A methionine beside a proline marks this binding site on a bacterial methylated-DNA--protein-cysteine methyltransferase, the target for a series of 77-residue minibinder variants. All structures and binding outcomes here come from computation, and none has been measured.

Target: MDGKNKNRATPPKRSAKRNTKRVASAITHYTFLECLVGRLMLAGGDGVLMLINFPTGSQALTPETSWSRDDTMFAEAACQLREYFAGDRTEFTMPLEMDGTDFQKDVWVALRDVPFGATVSYGELARRVGRPNASRAVGAANHANPLPIVIPCHRVIGADRSLTGFGGGLETKQKLLAFENPMGFAPDAQQDLFADA

Starting binder: MSDEERLREYKEILRRWAERDPIVRVVFKNLERGLEASGGRPELADEFGRKALYFFYLFGLPPEGFEELLRVYFAPR

Structure prediction before any mutation:
């Protein structure tokens, strides 16, 4: 059932599929933001953020040649992200547009309700979107998130607290989790500096 | 060194490094927030120290700061 539904079970490539209810806006501009997880790319159009991309991981991108660099277009988003990385902000309100299927958007909207410093399992997120038997499909939607950090896909972890399914790479996910909740985050045994001391 | 003294020493080290390194500044802020949310008890000093050391390791922060934190962590009780 789940794996054969082309519209819901398979996350689209950013340019491959469109929501049948409306045509997504095109990305026209980009900028970069230096932060503790490296040089983020911010992209979108008309001041609306549509894409955040890490410099590492399986989904790292370079700007398309048709896009224009504009270091001022996303000033509100950049300001809020700087505040977040400074420890002064835990929620985001910048203008954004999510491009994806209805199911993907349901998952991404539910993700925004996971608070700073908290985590949920893939199963719990599946329950929150009304699809309790769809943890694998929810994980795929989480991985396809075009706006990481702002839509907090890093806050979804395995039921065993494993750090899988993050497009920005494992190190980036570890950094974001430790940044948000250093006292509450328990490192795995390989990262506990004193497990063998 | 008592738990109260250890916690004070960790915070002093982090405060000094926060003046020089914006990543340390936000780490210290978030560690303090987490400590406060956990009740701020002196018996949390060892956990606080381990998390500070872990964060210096994870973000590749200056080894001098790591060494200062480590000396407090292993100071005689």
């Amino acid at each position: 059932m789940d794996g054969k539904n082309k519209n819901r079970a398979t996350p689209p490539k950013r340019s491959a599929k469109r929501n049948t209810k409306r045509v997504a806006s095109a990305i026209t501009h980009y900028t970069f933001l230096e932060c503790l997880v490296g040089r983020l790319m911010l992209a979108g159009g008309d001041g609306v953020l549509m894409l955040i991309n890490f410099p590492t991981g399986s989904q790292a991108l370079t700007p398309e040649t048709s896009w224009s660099r504009d270091d001022t277009m996303f000033a509100e988003a950049a300001c809020q992200l700087r505040e977040y990385f400074a420890g002064d902000r835990t929620e985001f309100t910048m203008p954004l547009e999510m491009d994806g299927t209805d199911f993907q958007k349901d998952v991404w909207v539910a993700l925004r309700d996971v608070p700073f410093g908290a985590t949920v399992s893939y199963g719990e997120l599946a329950r929150r979107v009304g699809r309790p038997n769809a943890s694998r499909a929810v994980g795929a939607a989480n991985h396809a998130n075009p706006l990481p950090i702002v839509i907090p896909c890093h806050r979804v972890i395995g039921a065993d607290r494993s750090l899988t399914g993050f497009g920005g790479g494992l190190e980036t996910k570890q950094k974001l989790l430790a940044f948000e909740n250093p006292m509450g985050f328990a490192p795995d045994a390989q990262q506990d500096l004193f497990a063998d001391a | 060194m008592s738990d109260e003294e250890r916690l004070r020493e960790y915070k002093e080290i982090l405060r000094r490094w926060a003046e020089r390194d914006p990543i340390v500044r936000v780490v210290f802020k978030n560690l303090e927030r987490g400590l406060e949310a956990s009740g701020g008890r002196p018996e949390l000093a060892d956990e606080f120290g381990r998390k500070a050391l872990y964060f210096f390791y994870l973000f590749g922060l200056p080894p001098e700061g790591f060494e200062e934190l480590l000396r407090v962590y292993f100071a005689p009780r």

Each candidate makes replacements in the working design, the best binder so far.

Binder Arg33 hydrogen-bonds to the backbone of target Gly87, and binder Phe55 rests on target Ala178 and Phe179. Would R33S/F55Y tighten or loosen the grip?

Loosen it greatly, by prediction. No reliable bound arrangement emerges, and neither replacement can be singled out.

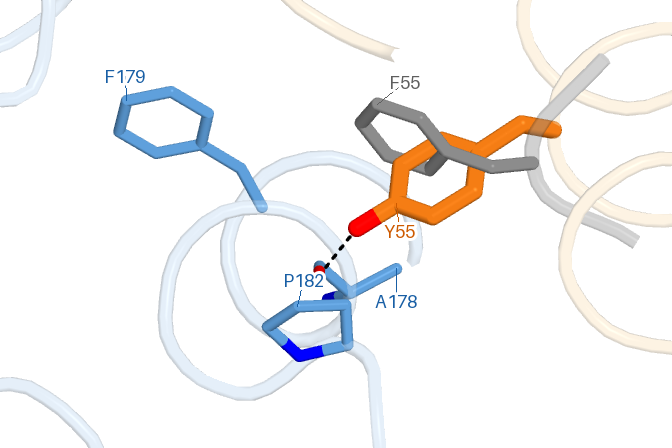
F55Y beside target Ala178, Phe179 and Pro182, with the old side chain gray, the new one orange and target residues blue. In every panel, a dashed line is a polar contact in that particular model; the description keeps to bonds found in a majority of the models.

Ile23, on binder helix 2, touches target Leu36. Is I23H better, worse or a tie?

A predicted tie, so Ile23 stays. Histidine still reaches Leu36, suggesting some tolerance here.

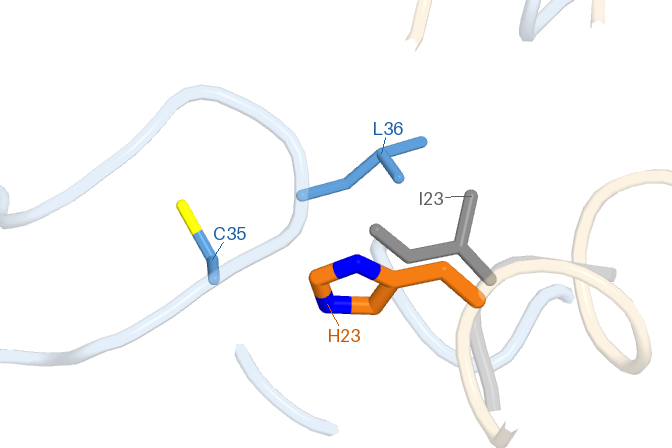
I23H beside target Cys35 and Leu36.

Val26, also on binder helix 2, sits against target Ala86 and Phe179. Does V26A cost any binding?

No, it gains predicted binding and joins the working design. Alanine keeps both contacts, and binder Tyr54 gains a hydrogen bond to target Gln174. A smaller side chain may let the helix settle closer.

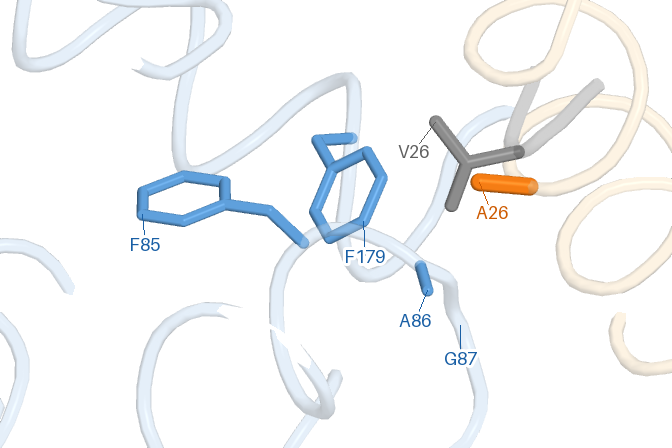
V26A near target Ala86 and Phe179.

On binder helix 3, Phe48 touches target Met183, while Lys51 meets target Pro182 and Met183 and hydrogen-bonds to the Phe185 backbone. Would F48D/K51F compromise the hold?

Yes, the modelled hold weakens. Asp48 only grazes Met183, and Phe51 meets target Pro182 and Ala186 without the hydrogen bond. Either that loss or a charge beside the methionine could be responsible.

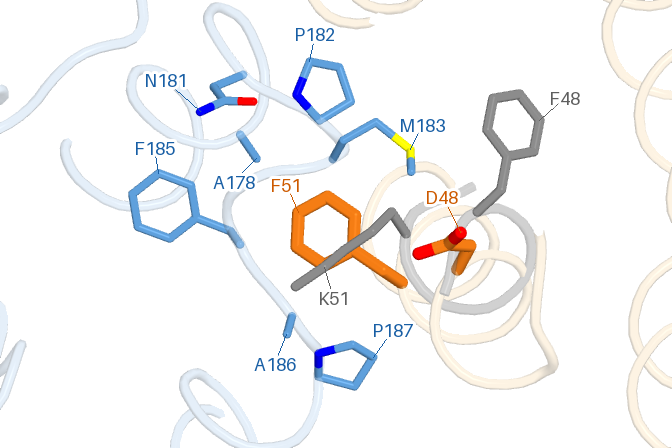
F48D/K51F near target Pro182, Met183, Phe185 and Ala186.

Binder Leu31 touches target Pro182, and binder Gly34 scarcely reaches target Met183. Can L31V/G34S be regarded as beneficial?

Yes, it is predicted to help, and both replacements carry forward. Val31 touches Pro182 and Met183, while Ser34 meets Met183 and hydrogen-bonds to target Asn181. This pair alone cannot show which matters.

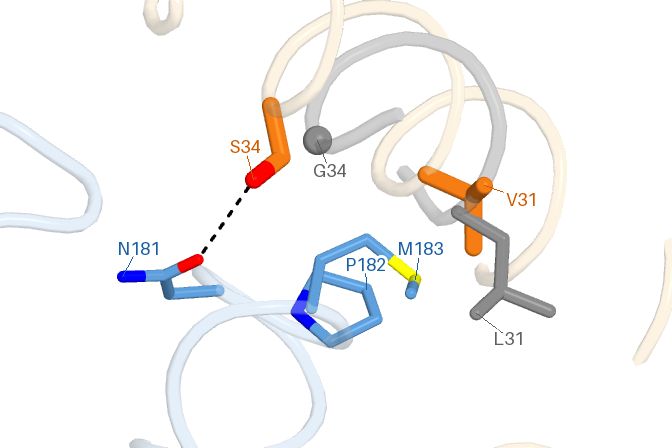
L31V/G34S beside target Asn181, Pro182 and Met183.

Binder Phe48 lies against target Met183, and binder Phe59 against target Leu36, Lys175 and Phe179. Would F48M/F59Y tighten or loosen the grip?

Loosen it, as modelled. Met48 keeps its partner, but Tyr59 retains only Leu36, and binder Val31 loses Met183. Reduced nonpolar contact may explain the decline.

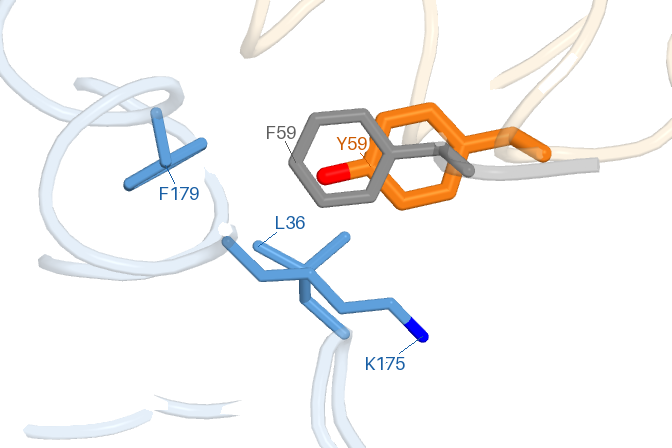
F59Y among target Leu36, Lys175 and Phe179.

With binder Phe59 on those same three target residues, is F59Y alone better, worse or a tie?

Worse, by prediction. Tyr59 touches target Leu36 and Lys175 and hydrogen-bonds to the latter's backbone, but loses Phe179. The hydroxyl probably shifts the ring from its nonpolar seat.

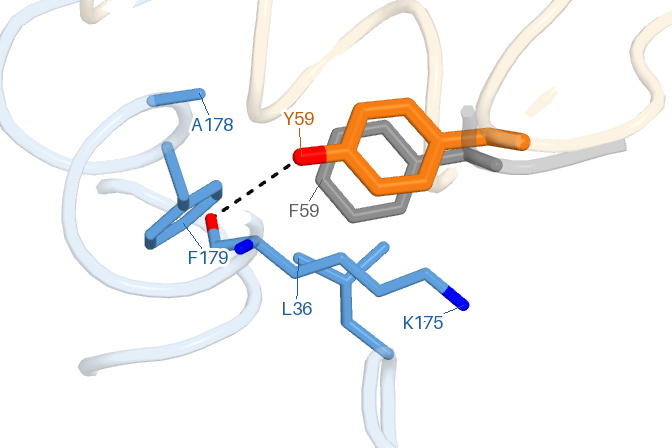
F59Y with target Leu36, Lys175, Ala178 and Phe179.

Binder Lys29 lies over target Gly87 and forms a salt bridge with Asp88 in the same loop. Does K29Y cost any binding?

Yes, much of the predicted binding is lost, and no dependable complex appears. Tyrosine lacks the positive charge that Asp88 probably favors.

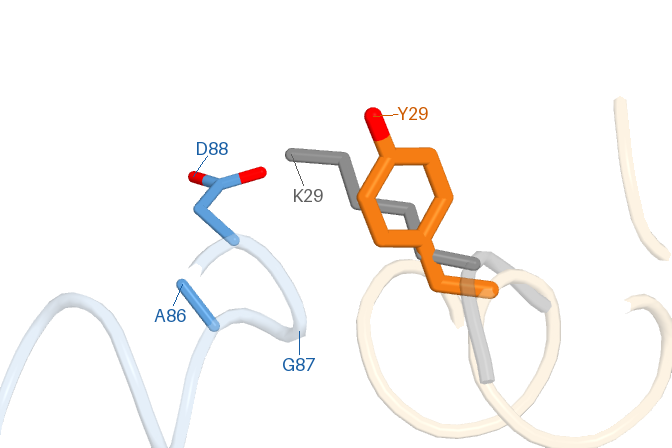
K29Y beside target Ala86, Gly87 and Asp88.

Leu70, on binder helix 4, has no lasting contact with the target. Would L70V compromise the hold?

Yes, the computed hold weakens. Valine makes no regular contact either, so the interface does not explain this result.

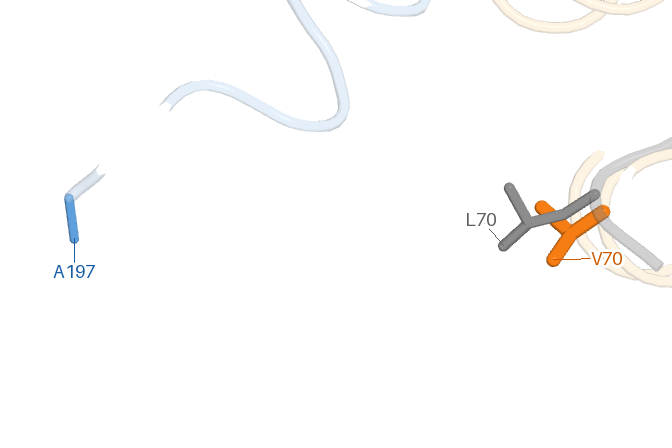
L70V with target Ala197.

Binder Ala26 meets target Ala86 and Phe179, while binder Phe55 now touches target Ala178 and Pro182. Can A26I/F55Y be considered beneficial?

No, it is predicted to be highly detrimental, with no trustworthy bound structure. Both side chains grow, so crowding is plausible at either position.

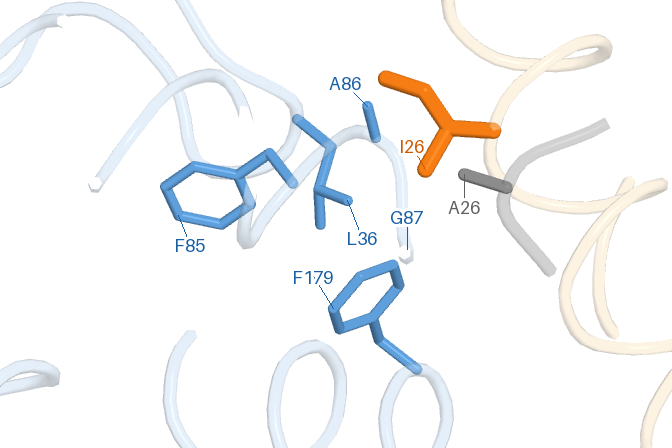
A26I near target Phe85, Ala86 and Phe179.

Binder Lys29 pairs with target Asp88, and binder Phe59 nestles among target Leu36, Lys175 and Phe179. Would K29I/F59R tighten or loosen the grip?

Loosen it sharply, in the prediction. Ile29 touches only target Gly87, and Arg59 finds no steady partner. Binder Arg25 takes over the salt bridge, apparently too little to offset the combined losses.

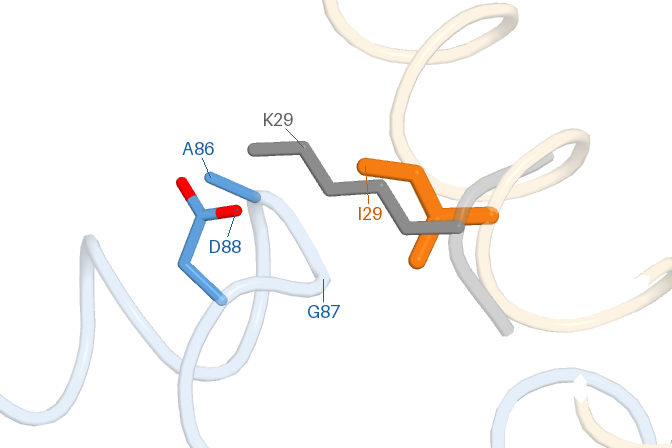
K29I beside target Gly87 and Asp88.

Binder Asn30 touches target Phe116 and Pro182 and hydrogen-bonds to the Phe179 backbone. Is N30I better, worse or a tie?

Far worse, as computed. Isoleucine touches target Gly87, Phe116, Phe179 and Pro182, but its side chain cannot hydrogen-bond, and binder Ser34 also loses its bond to target Asn181. Asparagine probably positions the helix in a way that extra packing cannot.

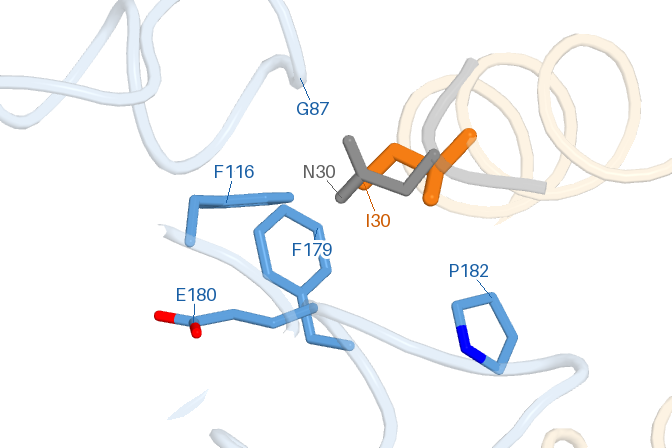
N30I among target Gly87, Phe116, Phe179 and Pro182.

Binder Val31 contacts target Pro182 and Met183. Does V31L, restoring leucine, cost any binding?

No, predicted binding improves, and leucine is kept. It touches only Pro182, but binder Ser34 gains contact with that proline and a hydrogen bond to the Met183 backbone. The earlier benefit of L31V/G34S therefore seems to come from the serine.

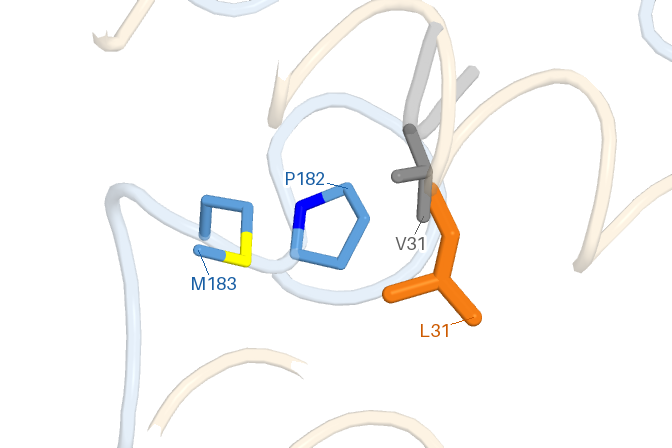
V31L beside target Pro182 and Met183.

Ser38, on binder helix 2, just brushes target Met183, while binder Phe55 covers target Ala178, Phe179 and Pro182. Would S38L/F55S compromise the hold?

Unlikely; the modelled hold tightens greatly, and both enter the working design. Leu38 presses against Met183, Ser55 only grazes Pro182, and binder Phe59 gains contact with Phe179, although binder Ser34 loses its bond to target Asn181. Better cover for the methionine, relief of crowding at position 55, or both may be responsible.

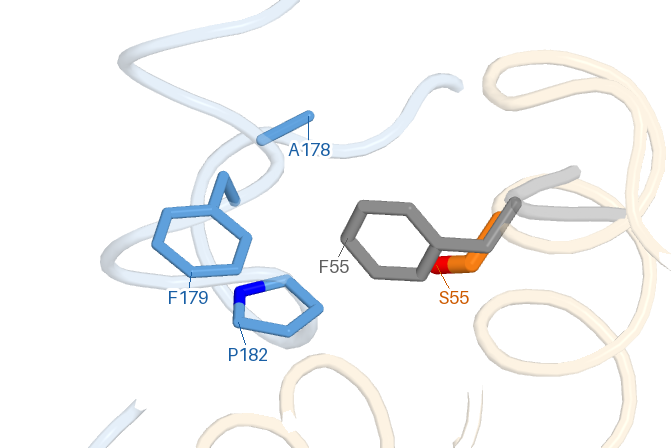
F55S near target Ala178, Phe179 and Pro182.

Binder Ala26 still fits against target Ala86 and Phe179. Can A26L be regarded as beneficial?

No, it is expected to be very detrimental. Leucine reaches target Phe85 and Ala86 but loses Phe179, and binder Asn30 leaves target Phe116. As with valine and isoleucine, the space seems to suit something smaller.

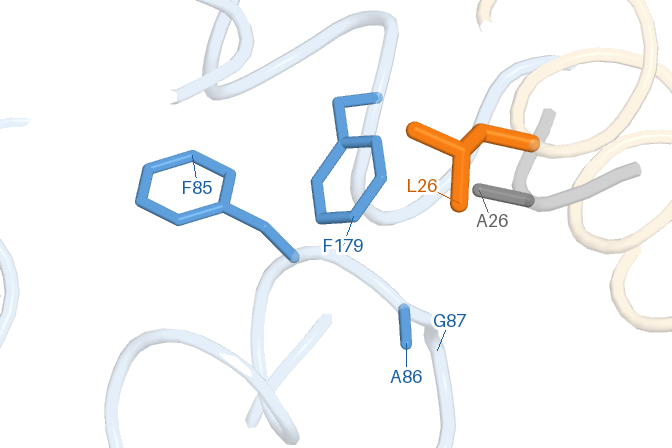
A26L near target Phe85, Ala86 and Phe179.

Binder Leu35 touches target Met183, and binder Tyr54 touches target Pro187. Would L35F/Y54F tighten or loosen the grip?

Neither, by prediction, so the pair is not adopted. Phe35 keeps Met183, and Phe54 adds target Phe185 and Gln190. Both preserve nonpolar bulk, which may be all these positions need.

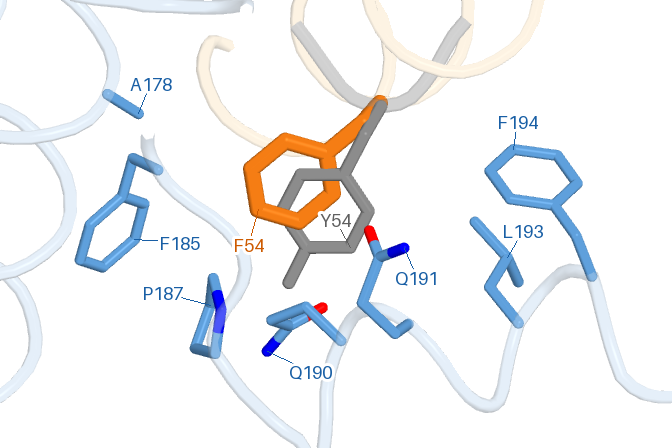
Y54F among target Phe185, Pro187 and Gln190.

Binder Lys51 now runs along target Pro182, Met183 and Ala186. Is K51M better, worse or a tie?

A computed tie, and lysine stays. Methionine touches target Pro182, Met183, Phe185 and Gln190, suggesting that a long, flexible chain matters more here than charge.

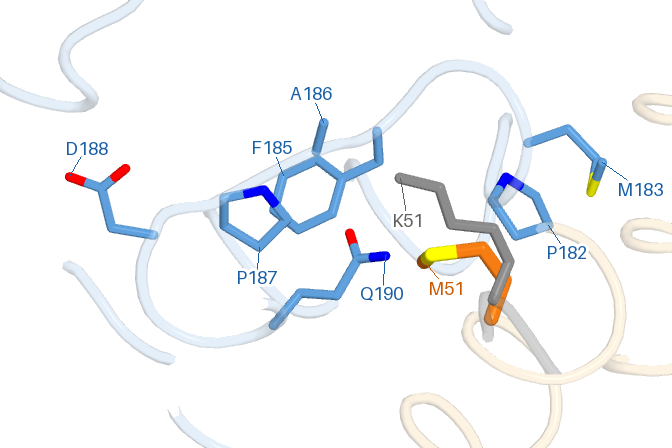
K51M beside target Pro182, Met183, Phe185 and Gln190.

The best design overall carries V26A/G34S/S38L/F55S. It is predicted to bind far better than the start, with a confidently modelled interface.

Final binder: MSDEERLREYKEILRRWAERDPIVRAVFKNLERSLEALGGRPELADEFGRKALYSFYLFGLPPEGFEELLRVYFAPR

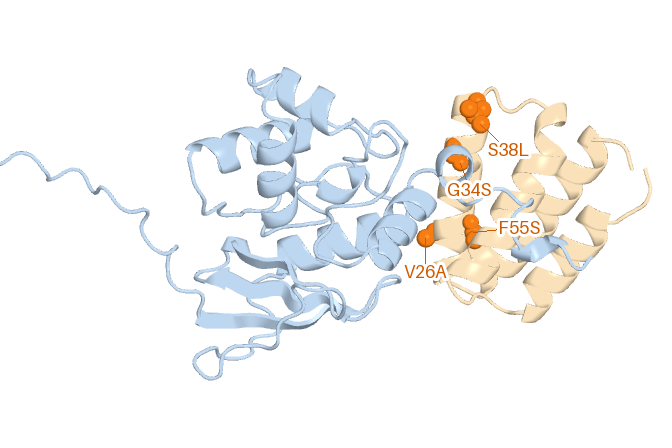
The whole final complex, with the target pale blue, the binder pale orange and side chains that differ from the start as orange spheres.

What does this target want from a binder?

On binder helix 2, the predictions favor a small alanine at 26 against target Ala86 and Phe179, a positive lysine at 29 for target Asp88, and hydrogen bonds to the target backbone from Asn30 and Ser34. Target Met183 is surrounded by nonpolar binder side chains at 35, 38 and 48, with binder Leu31 on the neighboring proline. On helix 3, they favor a flexible chain at 51 and phenylalanine at 59, while binder Arg50, Leu53 and Tyr57 meet target Leu193 and Phe194. Serine at 55 is supported only together with leucine at 38.

The predictions argue against bulk at binder position 26, losing the charge at 29 or the hydrogen bond at 30, a hydroxyl or charge at 59, and shortening Leu70. Additional contacts alone do not ensure better predicted binding.